Q: A proline in a target loop sits among the phenylalanines and leucines of a 63-residue minibinder. The target is a transposase IS200-like domain-containing protein from Bacteroidota.

Target sequence: MPNTFSKIYIHHVSAVKYRQALILPSFEEELYKYIVGIIKNLGQTPLQVNGMPDHIHIAARLRPDMAPATFVQKVKANSSKWINDQGFLPQRFNWQTGGGTFSVSRTHVDALRHYIKNQKAHHAKKSFRKEYLDILKRHEIEPDPTYLPDFFED

Starting binder: MRVDITEERFEKFLENRGRIKKPYDYRAALELLRRLYKYASPEERRLILRIMRELERELAAKQ

The two are predicted to dock like this:
Amino acid sequence: MPNTFSKIYIHHVSAVKYRQALILPSFEEELYKYIVGIIKNLGQTPLQVNGMPDHIHIAARLRPDMAPATFVQKVKANSSKWINDQGFLPQRFNWQTGGGTFSVSRTHVDALRHYIKNQKAHHAKKSFRKEYLDILKRHEIEPDPTYLPDFFED
Amino acid sequence: MRVDITEERFEKFLENRGRIKKPYDYRAALELLRRLYKYASPEERRLILRIMRELERELAAKQ
Repeated sequence: MPNTFSKIYIHHVSAVKYRQALILPSFEEELYKYIVGIIKNLGQTPLQVNGMPDHIHIAARLRPDMAPATFVQKVKANSSKWINDQGFLPQRFNWQTGGGTFSVSRTHVDALRHYIKNQKAHHAKKSFRKEYLDILKRHEIEPDPTYLPDFFED
Repeated sequence: MRVDITEERFEKFLENRGRIKKPYDYRAALELLRRLYKYASPEERRLILRIMRELERELAAKQ
């Protein structure tokens, strides 16, 4: 973008379809590294990728000419194809449609990266449902049941 | 809920199970297969049981 200064940070959260715990420990680190590679190949900057067996968090810095929806679609499509091509699972892997994508101020990026890095410890205390609803509240988004990911327990 | 289960996917999964190394990894895979069994057809169940037996034998050998 000529004659401008730009730093745009996003936080994206996606669940595995039907909230199935398909991201097995045997391949989860390989998946996170692969997603980092996808983000770099799109010309964007990965900041942190981590998750749980049933969902992931992605923090990234986007160029101004990358639509967040396009970024998310490409990351989800390429990562699901890779999972299915590798033979990690006896069944087909799909991400749930949609998900949450949120802007992040520069002053909060380090805290977000730390939060994402420590997902296993975080979910020892807090369910995905509560985590997701808290994020929506922080961004003043009303939780519409039609757009929420499937939650295993309410 | 539809799970897309085929003999080809099971065979590919079995061929790539070398990534399953630690006892925890085996238990996670077995738990997944046990849950999948509940939704599987009779043909799929036979495949699931065959794979589970292989994984259980390998886990026992590591303990």

How do the two meet?

A: All structures and binding effects here are predictions, and none of these binders has been made or assayed. The proline is target P90, touched by F10 and F13 of binder helix 1 and L32 and L36 of helix 2. The start of helix 2 lies against target P25 and S26, while the binder's N-terminal loop runs past target Y18, Q20, Q91 and R92. Each trial changes the incumbent, the best design so far, and is compared with it.

Q: What does D25H do in binder helix 2?

A: It is predicted to improve binding greatly, and it becomes the incumbent. Aspartate rests only on target S26, whereas histidine reaches P25 too. A ring probably suits the proline's nonpolar surface better than a carboxylate does.

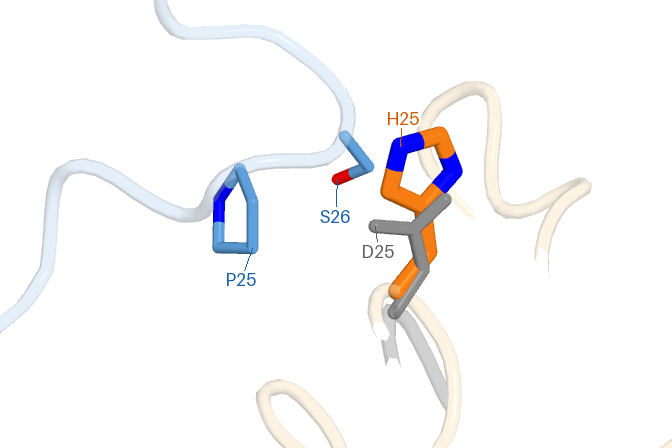
D25H beside target P25 and S26, with the old side chain gray, the new one orange and target residues blue. Throughout, dashed lines are the polar contacts of just the one model drawn; a bond that most other predictions lack is treated as absent in the text.

Q: And F13S, in helix 1?

A: The binder is far less likely to bind, by the model. Phenylalanine lies across target F88, L89 and P90; with serine, no reliable bound arrangement emerges. A small polar group presumably cannot cover that hydrophobic patch.

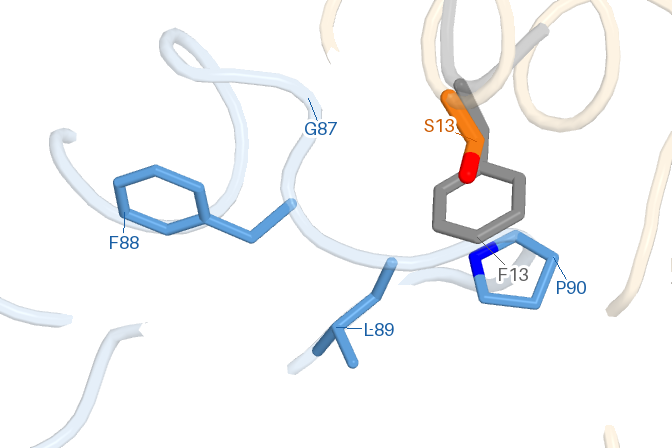
F13S with target F88, L89 and P90.

Q: What about F10D, one turn earlier?

A: The predicted effect is strongly negative. F10 touches target P90, and the aspartate variant cannot be placed with confidence. The likely cost is putting a charge into nonpolar surroundings.

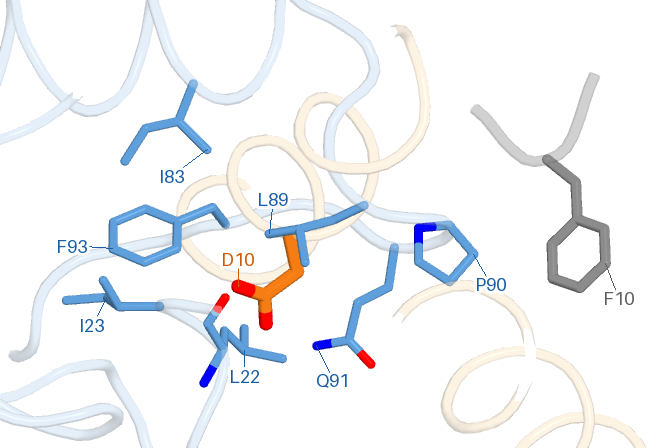
F10D overlaid on the earlier pose, near target L22, L89 and P90.

Q: How does H25Y fare?

A: The modelled interaction gets much weaker, so H25 stays. Histidine fits against target P25 and S26, but tyrosine leaves the binding geometry uncertain. Its longer ring system may be too large here.

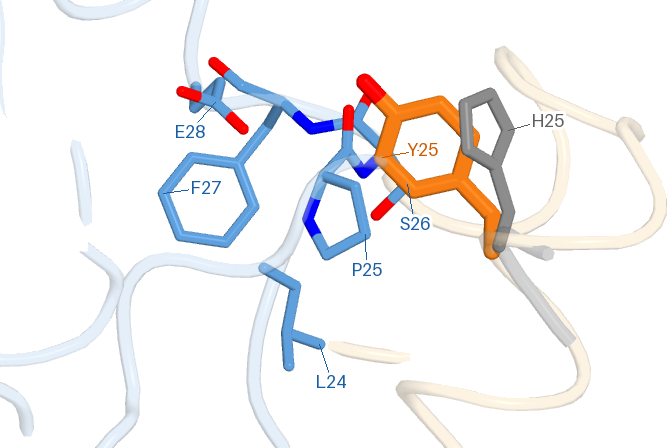
H25Y overlaid on the earlier pose, with target L24 through E28.

Q: What happens with R2K, in the N-terminal loop?

A: Predicted binding is about the same, and the incumbent stands. Arginine leans on target Y18, while lysine only grazes Y18, Q20 and Q91. Binder I5 gains contact with target Q91, which may offset the loss.

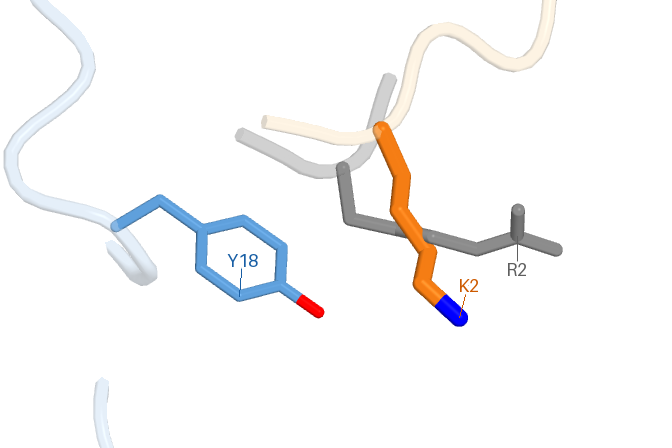
R2K beside target Y18.

Q: And L36Y, in helix 2?

A: It is predicted to destabilize the complex severely. Leucine lightly touches target Q20, P90 and Q91, and the tyrosine variant has no dependable placement. Light contact need not mean there is room for a bulkier, more polar group.

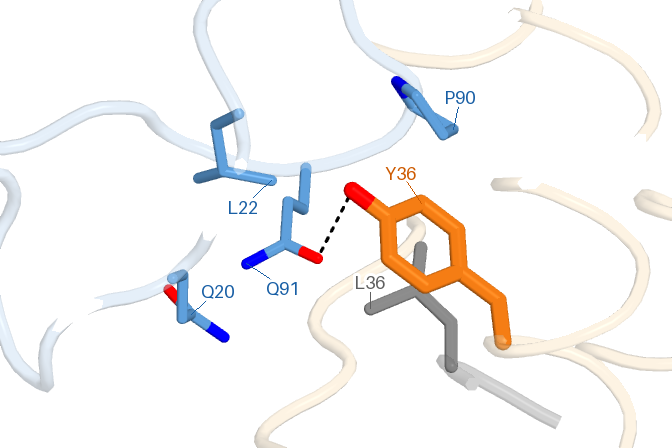
L36Y among target Q20, L22, P90 and Q91.

Q: What does the charge reversal R19E do in helix 1?

A: It is predicted to impair binding greatly. Arginine forms a salt bridge with target E30, hydrogen-bonds to Q86 and lies against F88. Glutamate holds no lasting contact, plausibly because E30 repels it. Binder F10 also leaves target P90, although binder I5 gains P90 and Q91.

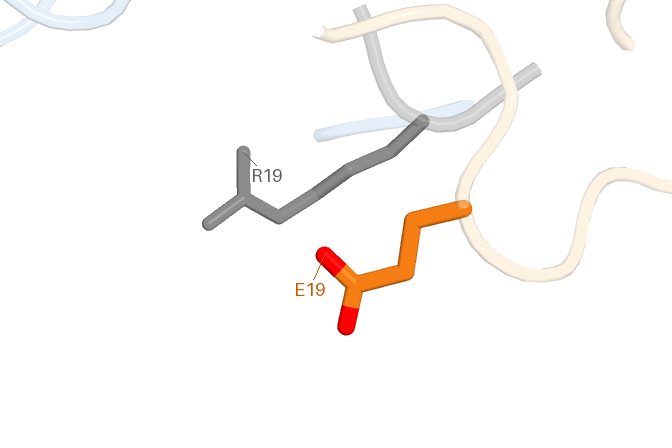
R19E, with the old binder laid onto the new pose.

Q: What about H25A?

A: By the model, this variant is less likely to bind. Alanine only brushes target P25 and S26, which histidine covers, and a new contact between binder L33 and target P90 does not make up the difference. A methyl group seems too small for this spot.

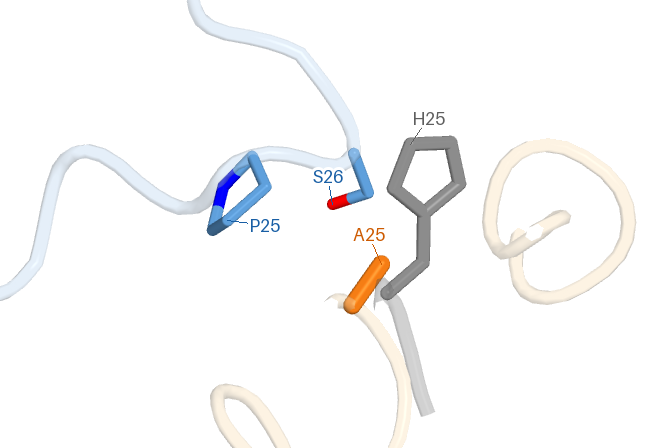
H25A with target P25 and S26.

Q: How does F13N compare with the incumbent?

A: The modelled interaction is far weaker. Phenylalanine's hold on target F88, L89 and P90 gives way to an uncertain arrangement. Asparagine is larger than serine but still polar, which suggests that this patch needs a nonpolar partner.

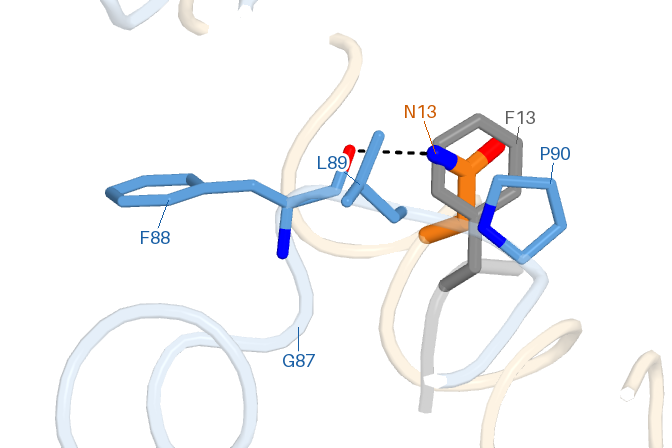
F13N beside target G87 through P90.

Q: And D4H, in the N-terminal loop?

A: The predicted effect is neutral, so D4 remains. Aspartate touches target R92, and their backbones share a hydrogen bond; histidine instead has a backbone hydrogen bond with target Q91. Binder I5 gains target Q91 as binder F10 loses target P90. Reliance on the backbone may explain the tolerance.

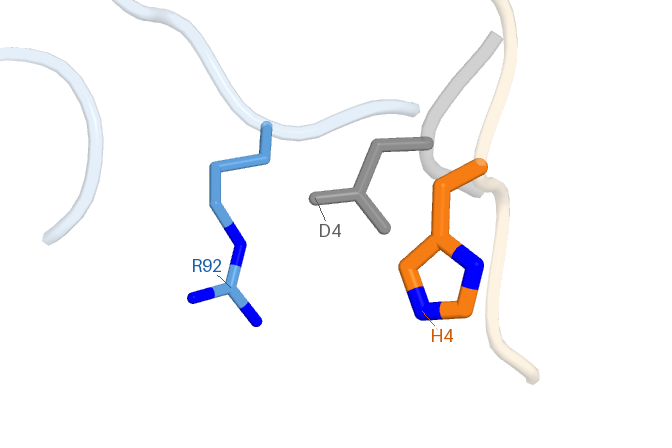
D4H next to target R92.

Q: What does F13M do?

A: It is predicted to impair binding, though less than serine or asparagine. Methionine keeps target L89 and P90 but misses F88. Binder D4 also loses target R92, and binder F10 loses target P90. A flexible hydrophobic chain appears to replace the ring only in part.

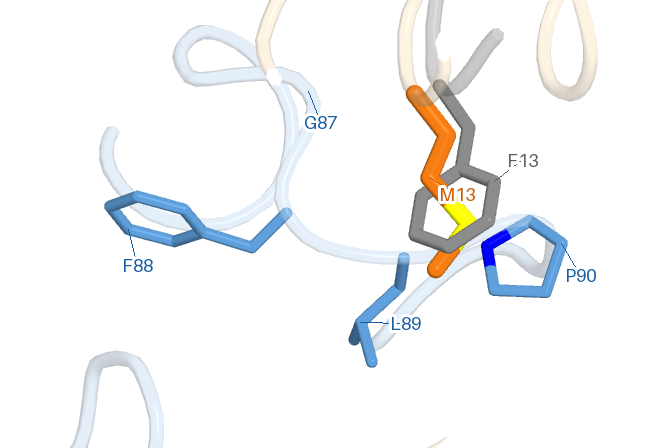
F13M with target F88, L89 and P90.

Q: What about R9Q, in helix 1?

A: The variant is about as likely to bind, by the model, and is not kept. Arginine lies along target P90, Q91 and R92, close to R92's positive charge. Glutamine avoids that pairing, still touches Q91 and R92, and hydrogen-bonds to the target backbone at N84 and L89. However, binder K12 loses its bond to the backbone of target D85, so gains and losses may cancel.

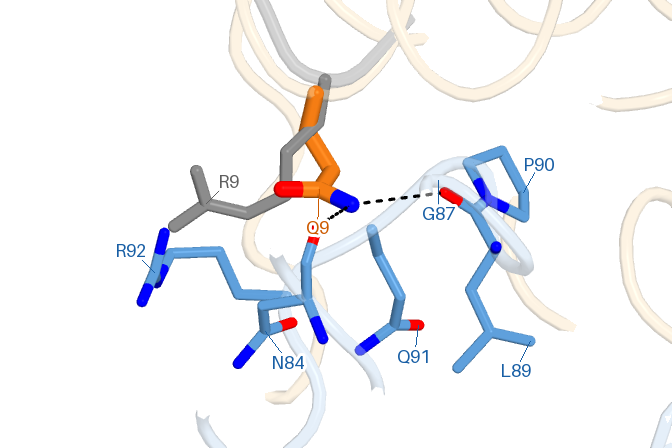
R9Q among target N84, L89, Q91 and R92.

Q: And I20L, in the loop after helix 1?

A: This change is predicted to stabilize the complex and joins H25 in the incumbent. Both isomers merely skim target S26, so local contacts do not explain it. Elsewhere, binder R2 and D4 gain backbone hydrogen bonds with target Q91, and I51 of binder helix 3 meets target P90 as F10 leaves it. The binder may be seated a little differently.

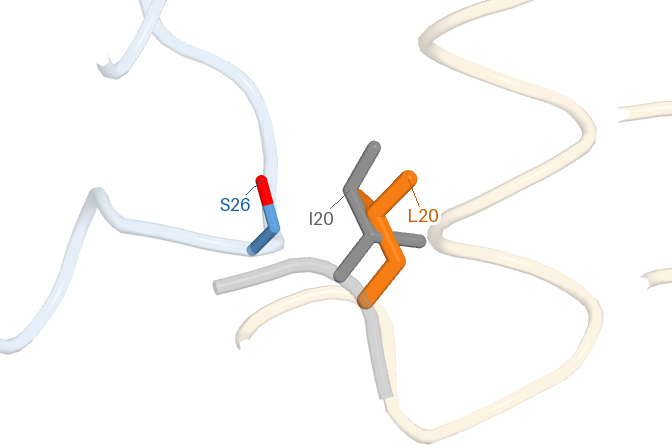
I20L beside target S26.

Q: How does R35Y fare, in helix 2?

A: The predicted effect is positive, and Y35 is carried forward. Arginine grazes target A21, tyrosine grazes target Q20 and F152, and binder M1 loses its contact with Q20. These faint contacts offer no clear reason for the gain.

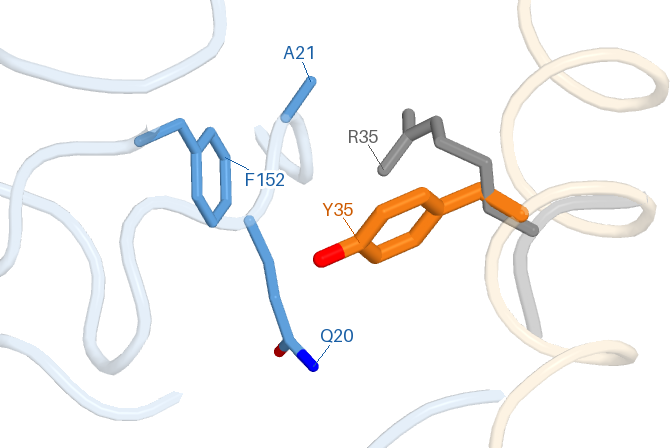
R35Y with target Q20, A21 and F152.

Q: What happens with L20W?

A: Binding becomes much less likely, by the model, so L20 stays. Tryptophan presses on target S26 where leucine hardly reaches it. Binder N16 gains hydrogen bonds to the target backbone at Q86 and G87, and binder M1 regains target Q20, but binder R2 loses its backbone bond with Q20. The bulky ring may shift the binder unfavorably despite the added contacts.

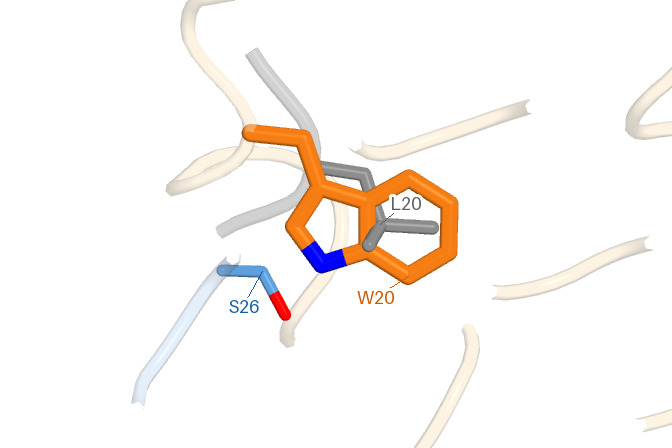
L20W next to target S26.

Q: And F10A?

A: The modelled interaction gets stronger, making this the incumbent. By now F10 has no consistent target contact. Alanine lightly touches target P90, and binder L20 settles onto target S26. Removing bulk may let the binder sit closer, without the charge that F10D brings to an earlier incumbent.

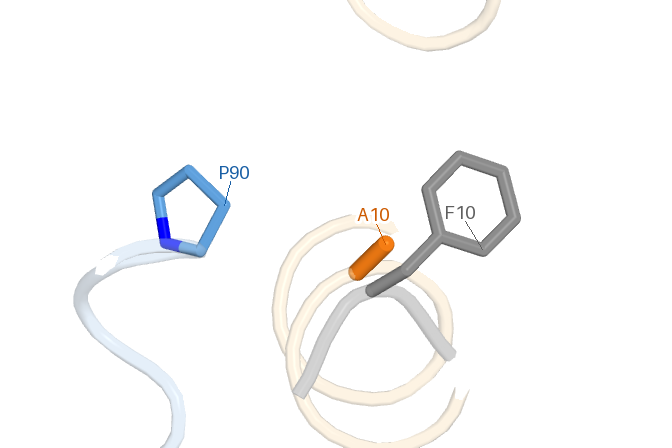
F10A beside target P90.

Q: What does R9W do?

A: It is predicted to destabilize the complex greatly. Arginine rests against target P90 and R92, while tryptophan yields no trustworthy placement. Since glutamine is tolerated, this position probably suits a slender, flexible polar chain better than a broad, rigid ring.

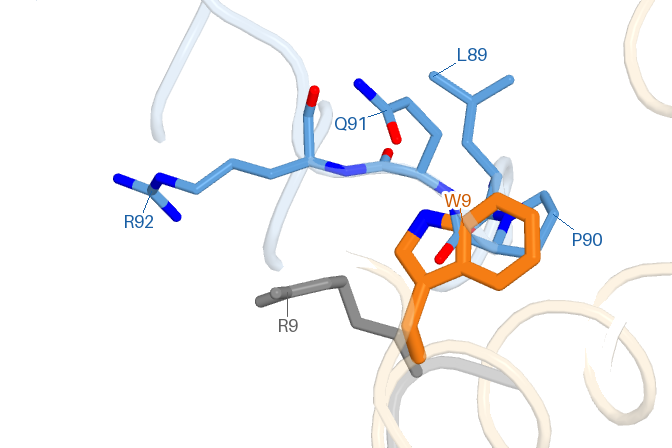
R9W overlaid on the earlier pose, with target L89 through R92.

Q: What about F13I?

A: The predicted effect is large and negative. Isoleucine retains target L89 and P90 but gives up F88. Binder R2 loses target Y18, Q20 and Q91, although binder N16 bonds to the target backbone at Q86 and G87 and binder L32 reaches target P90. Hydrophobicity alone seems insufficient without phenylalanine's reach and flat face.

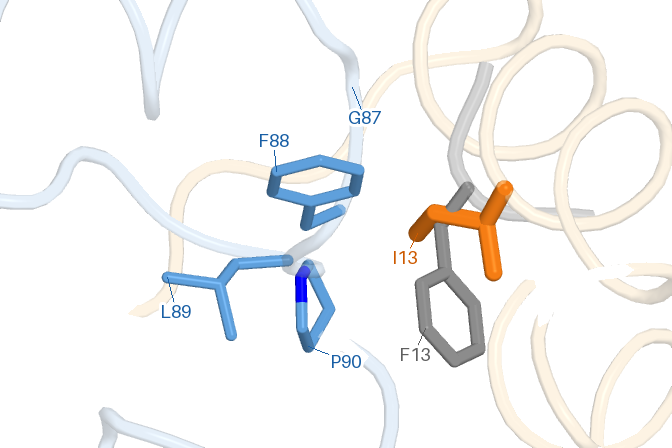
F13I with target F88, L89 and P90.

Q: Which design ranks highest overall?

A: The one carrying F10A, I20L, D25H and R35Y, which by the model is far more likely to bind than the start.

Its sequence is: MRVDITEERAEKFLENRGRLKKPYHYRAALELLRYLYKYASPEERRLILRIMRELERELAAKQ

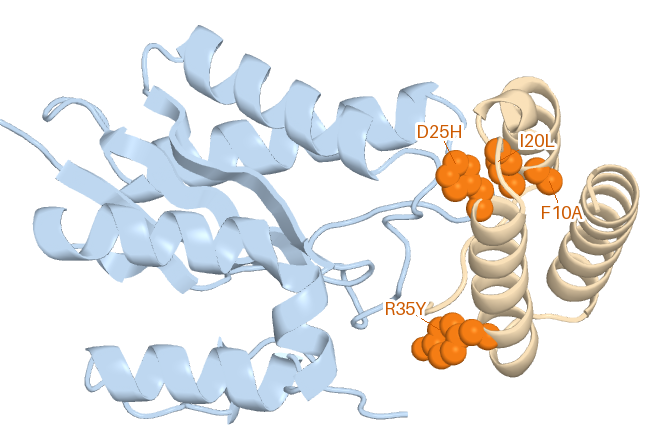
The whole final complex, with the target pale blue, the binder pale orange and the side chains that differ from the start as orange spheres.

Q: What does this target want from a binder?

A: The predictions favor phenylalanine at binder position 13, spanning target F88, L89 and P90; histidine at 25, against target P25 and S26; and arginine at 19, paired with target E30. Around these, binder Y24 and A28 cover target P25, binder L32 meets target L22 and L24, and binder I5 and I51 touch target P90. The N-terminal loop adds backbone hydrogen bonds with target Q20, Q91 and R92, and tolerates the changes tried at 2 and 4.

The predictions also favor a small uncharged residue at binder position 10, leucine at 20 and 36, a flexible polar chain at 9 and, for unclear reasons, tyrosine at 35. They argue against negative charge at 10, 19 or 25, polar or aliphatic replacements at 13, a very small side chain at 25, and large rings at 9, 20, 25 or 36.